Substitutions in a nanobody designed against a Toprim domain-containing protein

The target is a Toprim domain-containing protein from Enterobacterales.

Target sequence: MMSLQEDNYLKYAESVAIRMSPVASTLGIAEGIETALSCKQVYGVNTWSTMNSGHMEKFLTPRGVKHLIIFTDMDWSATGHAAAMKCAHKNLLANNDLDKVSVRWPDFGDFNNLLQNGDQARELTFMKKQRETA

Starting nanobody: QVQLVESGGGMVQPGGSLRLSCAASGFMQLWQGTSWVRRAPGKGPEWVSTIYFRLIKTSYAESVEGRFTISRDNAKNTLYLQMNSLKPEDTALYYCAKNSNEHALTEYSYWGQGTQVTVSS

Modelled complex:
Amino acid sequence: MMSLQEDNYLKYAESVAIRMSPVASTLGIAEGIETALSCKQVYGVNTWSTMNSGHMEKFLTPRGVKHLIIFTDMDWSATGHAAAMKCAHKNLLANNDLDKVSVRWPDFGDFNNLLQNGDQARELTFMKKQRETA
Amino acid sequence: QVQLVESGGGMVQPGGSLRLSCAASGFMQLWQGTSWVRRAPGKGPEWVSTIYFRLIKTSYAESVEGRFTISRDNAKNTLYLQMNSLKPEDTALYYCAKNSNEHALTEYSYWGQGTQVTVSS
Repeated sequence: MMSLQEDNYLKYAESVAIRMSPVASTLGIAEGIETALSCKQVYGVNTWSTMNSGHMEKFLTPRGVKHLIIFTDMDWSATGHAAAMKCAHKNLLANNDLDKVSVRWPDFGDFNNLLQNGDQARELTFMKKQRETA
Repeated sequence: QVQLVESGGGMVQPGGSLRLSCAASGFMQLWQGTSWVRRAPGKGPEWVSTIYFRLIKTSYAESVEGRFTISRDNAKNTLYLQMNSLKPEDTALYYCAKNSNEHALTEYSYWGQGTQVTVSS
């Protein structure tokens, strides 16, 4: 049985992510808190947790972020990849400070595995179309 | 079914201490990683601390490191947060939370109801 308090908190939050570190010109997001911690350790990127794929789809960057990196795991359902791509698309179209959005995932397992084993990650980067000059 | 219940909150003066508890159903749910997250008035969720039993690893937000200690009692399937040297900015509703690392067809997150900590001068 899911808590009504959980739903209420999500409804009233301005952000669908748990702030784990300060906003920086490069900001990461990941679903799990442990994944976010691992990505910060591996890449030195301040990374927040969205807790689940549904929140990831709704995430919009705060002001000051030039590069958003969406960390997603390889999974059998492709649900994580779909959420990451929807997030990337939303942020490429939104009114924000981004120059580019990247989606990054490990070759095997998750980023906790990558941290332990030293494996590589794959990445797609989408350049944000420049807005008309102010 | 996973059920998380936080307790141990209350009012305390600056510099004081409190110990929060998070009781979970199902012994194994806490062993893969469980976190404390807090929500101050008018703000979104902020990470406080995580313990991951298999790696024997703890991590803390910079704002609480040195003052807060996360621990657990496996026999009681209970997570603790010892909070020392409390400051007014620690005032918040404190939750224990567990996220799945799985990206399967079901999305879920586990939260308790929260326990209020109020640090007032």

All structures here are computed, and the effect of each substitution is inferred from the predicted interface rather than measured.

If S109W is applied to the starting nanobody (numbered sequentially, not by an antibody scheme), binding is predicted to go up. The serine, in CDR3, only grazes target M2, M51 and N52. Tryptophan packs against target I33 and M51 and hydrogen bonds to the M51 backbone, so the likely benefit is a large ring covering hydrophobic surface that serine leaves open. The binder also shifts, gaining a salt bridge from its E46 to target R19 and hydrogen bonds from its G44 and E102 to target E14 and E34, respectively. In exchange, its Q1 and W111 lose contacts with target M1 and M51. This variant becomes the running best.

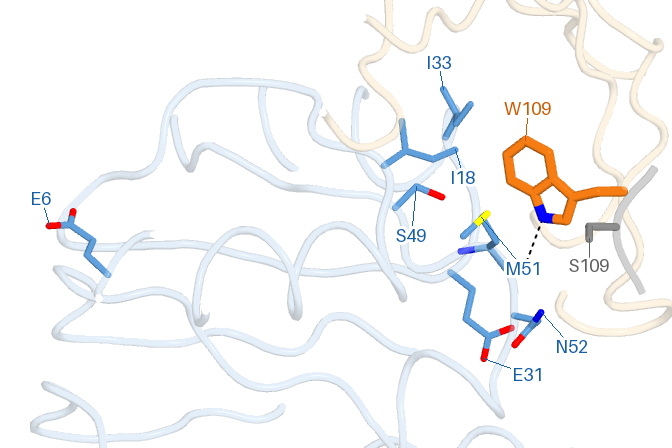
S109W beside target I18, I33, M51 and N52, with the old side chain in gray, the new one in orange and target residues in blue. Only one of the repeated predictions is pictured each time, with dashes for its possible hydrogen bonds; the text goes by what most predictions agree on, which may be fewer bonds.

The predicted effect of T106G on binding, judged against the running best, is neutral. Neither threonine nor glycine makes a lasting contact from this CDR3 position, which suggests the side chain is dispensable. Binder E102 loses its hydrogen bond and packing with target E34, but also escapes that residue's negative charge. T106 stays.

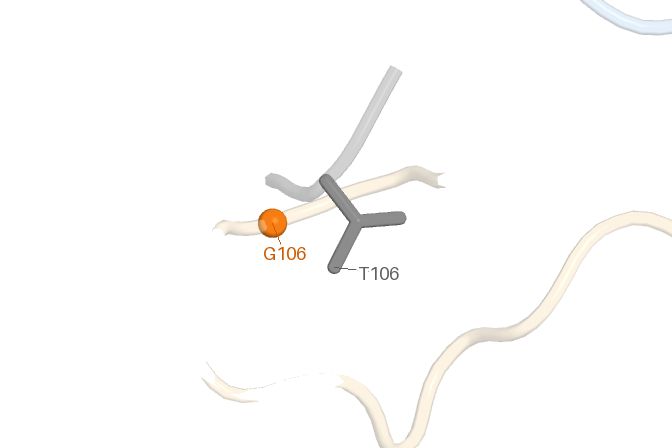
T106G, with no target residue near enough to show.

In the next step, the modelled effect of N99E on binding is favorable. The CDR3 asparagine has no stable partner in the running best, whereas glutamate hydrogen bonds to the backbone of target I33. Its extra length probably helps it reach, and a carboxylate is a good acceptor for a backbone NH. The pose adjusts too, separating binder E102 from target E34, although the same separation brought no net gain with T106G. N99E is carried forward alongside S109W.

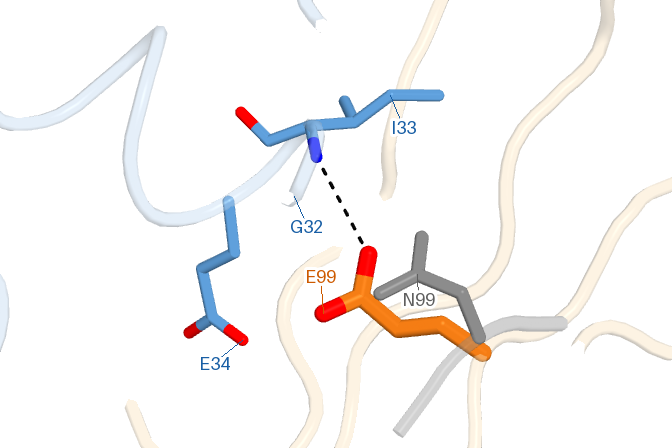
N99E with target G32, I33 and E34.

Introducing W31K into the binder leaves its predicted affinity about the same. The CDR1 tryptophan just brushes target E34, and lysine finds no consistent contact despite its opposite charge. The position seems too peripheral to offer a salt bridge, and the substitution is not kept.

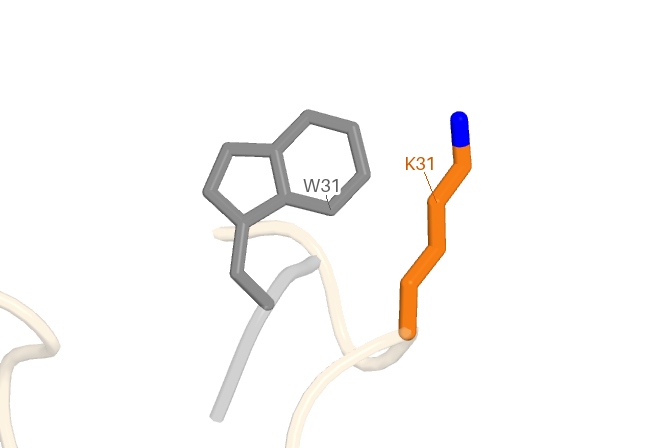
W31K, with the old binder superimposed on the new pose and no target residue in range.

G33V on the target: probable impairment, and a large one. The binder's glycine, in CDR1, lies at the edge of contact with target E34, and valine packs against that residue. Added packing does not explain the drop. The loop may need glycine's backbone freedom, or a branched hydrophobic group may fit poorly beside the acid. The binder keeps G33.

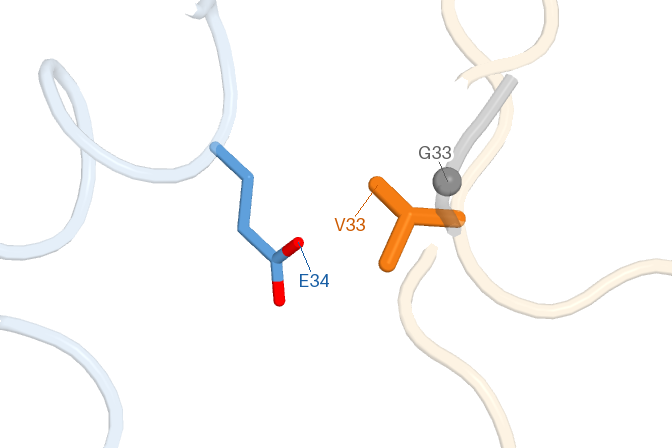
G33V next to target E34.

In the prediction, the Y52F variant looks like neither a better nor a worse binder than the running best. Both rings rest against target E34 and L37 from CDR2, so the hydroxyl apparently adds little. The tyrosine remains.

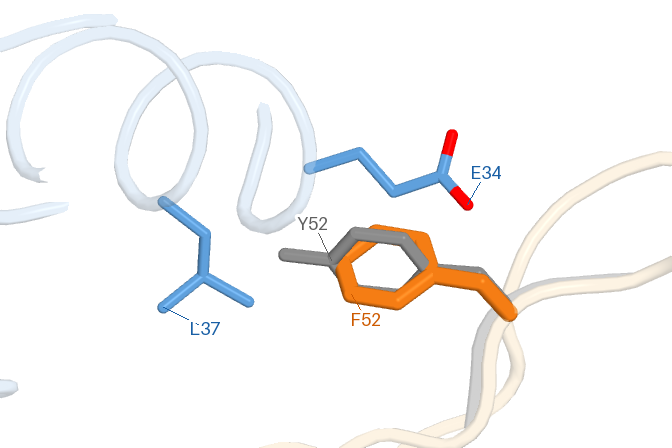
Y52F with target E34 and L37.

If S100P is applied to the binder, binding is expected to rise. Neither residue at this CDR3 position holds a target contact. The difference appears next door, where binder E99 now packs against target I33 and adds a hydrogen bond to the backbone of target E34. Proline restricts the backbone, so it plausibly holds the loop in a shape that presents E99 well. The running best now carries N99E+S100P+S109W.

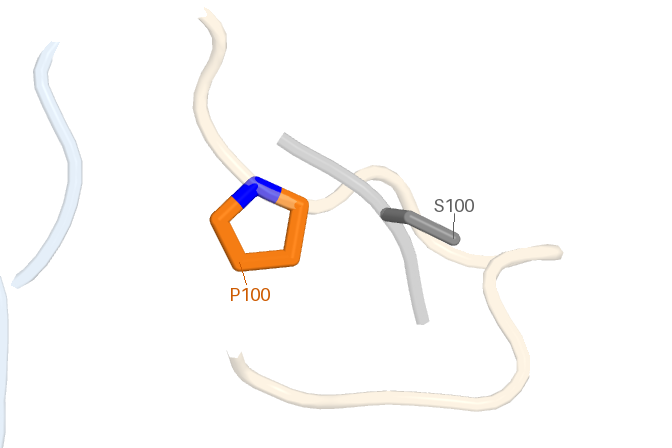
S100P, with no target residue close enough to appear.

Judged against that design, the computed effect of S35R on binding is a large reduction. The CDR1 serine lightly touches target I33, while with arginine the complex has no reliable pose from which to read contacts. A long, charged side chain probably cannot be accommodated beside this hydrophobic residue. S35R is dropped.

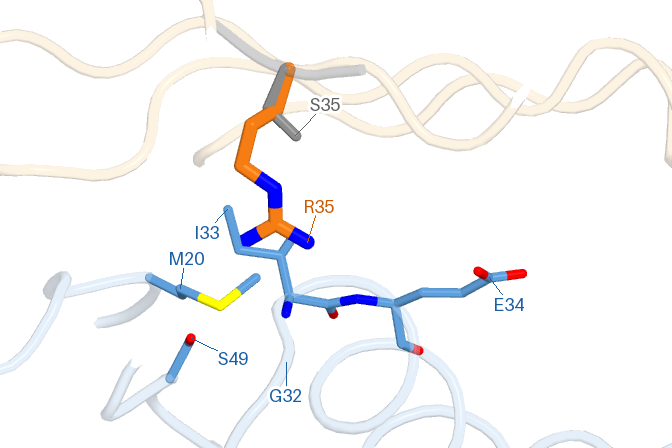
S35R superimposed on the earlier design's pose, with target M20, G32, I33, E34 and S49.

The predicted effect of T50M on binding is neutral. Threonine in CDR2 contacts target L37, and methionine extends that contact to target I33 and E34. Binder Y95 also picks up target M2. The broader packing brings no clear benefit, perhaps because ordering a flexible methionine has its own cost, so T50 stays.

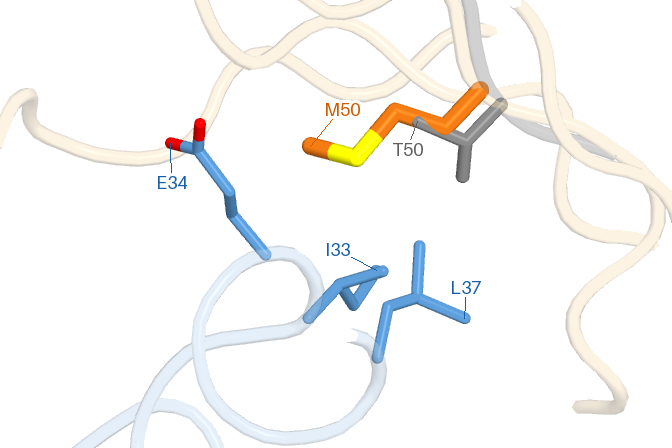
T50M with target I33, E34 and L37.

Introducing S35I into the binder sharply decreases its predicted affinity. Isoleucine does pack against target I33, but the binder moves. Its W47 loses target I33, its T50 loses target L37 and its E99 loses target G32, while its R39 gains target Y12. Since both a charged and a hydrophobic replacement fare badly here, size is the likeliest shared problem. The serine is retained.

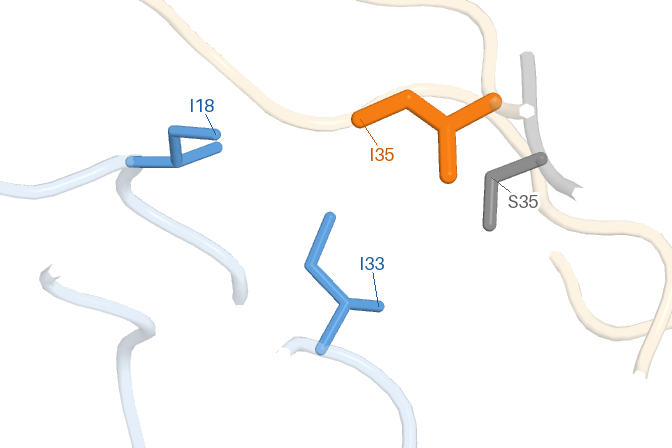
S35I with target I18 and I33.

W109D on the target: a severe impairment is predicted. In the running best, this CDR3 tryptophan lies against target I18, G32, I33 and M51 and still bonds to the M51 backbone. With aspartate, the binder cannot be placed with any confidence. A short, charged group is presumably a poor replacement on such a hydrophobic patch, and it lacks the indole's hydrogen bond donor. W109 stays.

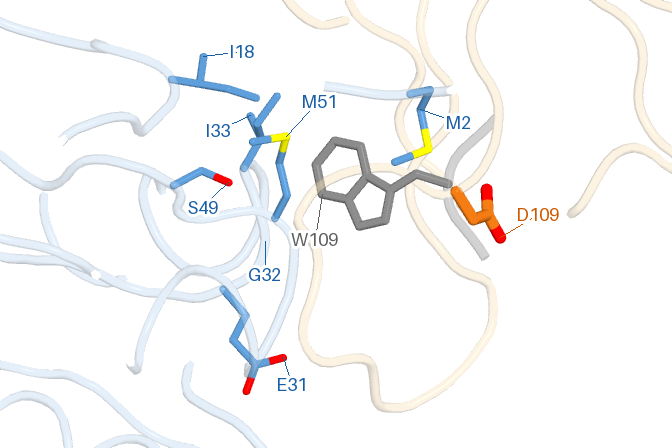
W109D superimposed on the earlier design's pose, with target residues including I18, G32, I33 and M51.

The E99Y variant is modelled as a far worse binder than the running best. Glutamate fits along target G32, I33 and E34, bonding to the backbone of the latter two. Tyrosine only skims target E31 and M51 in a shifted pose. This part of CDR3 appears to need a carboxylate at the right distance, which a bulky phenol cannot mimic, and E99 is kept.

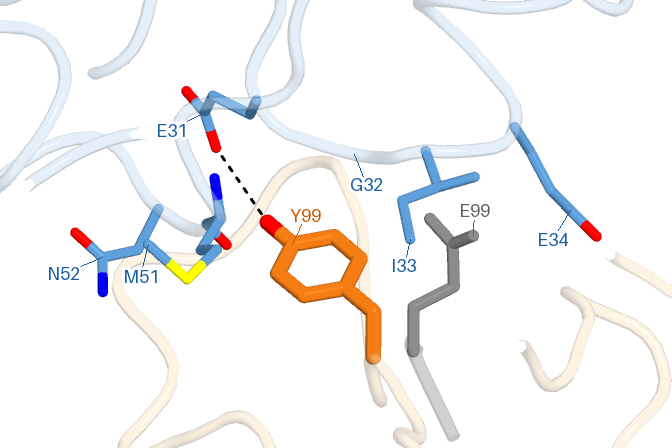
E99Y with target E31, G32, I33, E34, M51 and N52.

If L55E is applied to the binder, predicted binding goes down. The CDR2 leucine leans on target Q116, and glutamate makes no persistent contact in its place. Elsewhere, binder E99 loses target G32, binder W109 loses target I18, and binder E107 ends up near the like-charged target E31. Lost packing may be the cause, possibly compounded by adding negative charge near an acidic surface. The leucine remains.

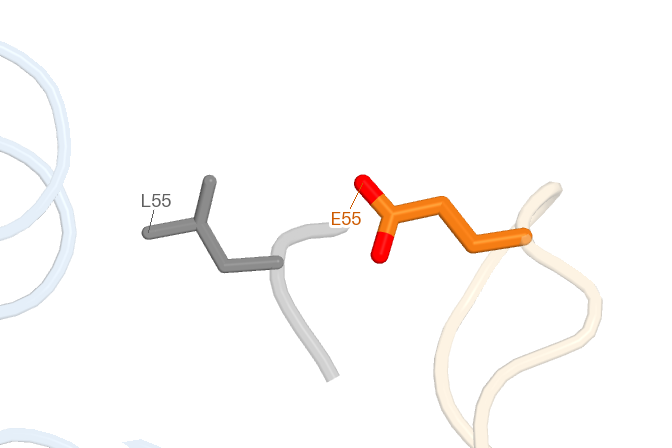
L55E, with the old binder overlaid on the new pose and no target residue near enough to draw.

The expected effect of R54N on binding, relative to the running best, is a reduction. The CDR2 arginine forms a salt bridge with target E34. Asparagine, shorter and uncharged, does not engage the target, and as the pose changes binder L55 comes away from target Q116. The missing salt bridge is the likely cause, and R54N is set aside.

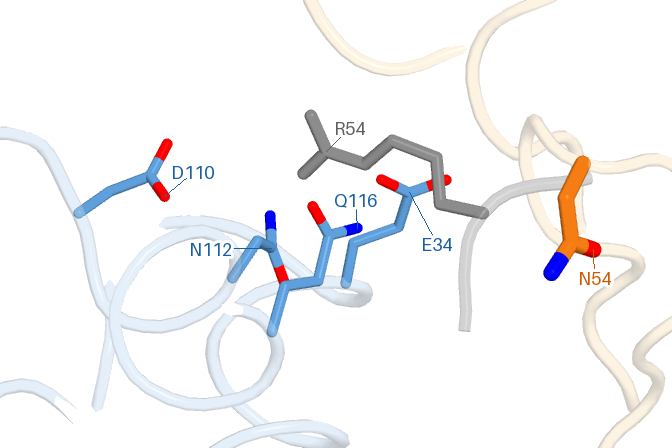
R54N with target E34, D110, N112 and Q116.

The computed effect of R54H on binding is detrimental. Histidine likewise gives up the salt bridge without finding another partner. The binder shifts, its L55 leaving target Q116 and its W109 leaving target I18. Histidine is shorter than arginine and mostly neutral, so both replacements point to a need for reach and positive charge. R54 stays.

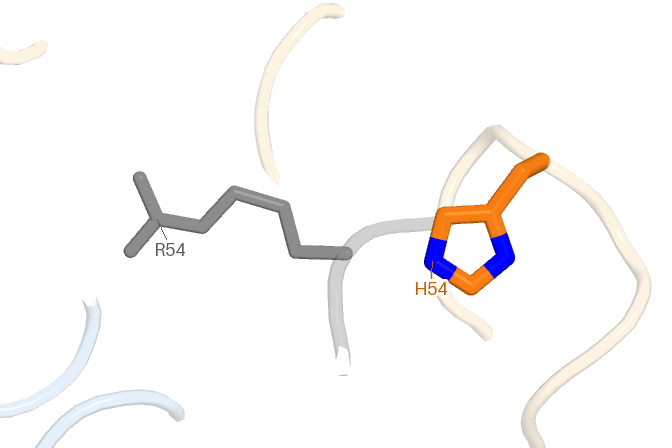
R54H, with the old binder overlaid on the new pose and no target residue close enough to show.

The overall best design is N99E+S100P+S109W, which has a confidently modelled interface and is predicted to bind far better than the starting nanobody.

Final sequence: QVQLVESGGGMVQPGGSLRLSCAASGFMQLWQGTSWVRRAPGKGPEWVSTIYFRLIKTSYAESVEGRFTISRDNAKNTLYLQMNSLKPEDTALYYCAKEPNEHALTEYWYWGQGTQVTVSS

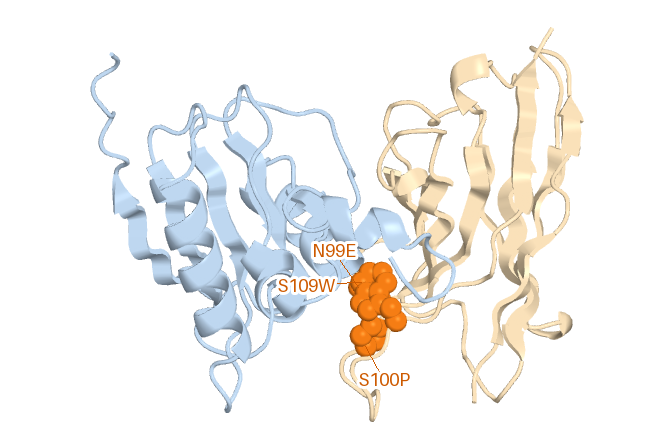
The whole final complex, with the target in pale blue, the binder in pale orange and the N99E+S100P+S109W side chains as orange spheres.

For this target, the predictions favor a CDR3 that combines hydrophobic cover with backbone recognition. That means tryptophan at binder position 109, against target I18, I33 and M51, and glutamate at 99, bonding to the backbone of target I33 and E34, apparently helped by proline at 100. In CDR2 they favor a long, positive side chain at 54 for target E34, leucine at 55 for target Q116, and either tyrosine or phenylalanine at 52. The binder's framework also contributes, though no step tests it: V37, P45 and W111 meet target I18, W47 covers target M20, I33 and L37, and the backbone at G44, P45 and W47 hydrogen bonds to target R19.

The predictions disfavor enlarging binder G33 or S35, placing an acid at 55 or 109, swapping E99 for tyrosine, or giving up the R54 salt bridge. Binder positions 31, 50 and 106 tolerate the substitutions tried but gain nothing from them. Extra packing alone is a poor guide here, so check that a larger side chain has room and leaves the existing contacts in place.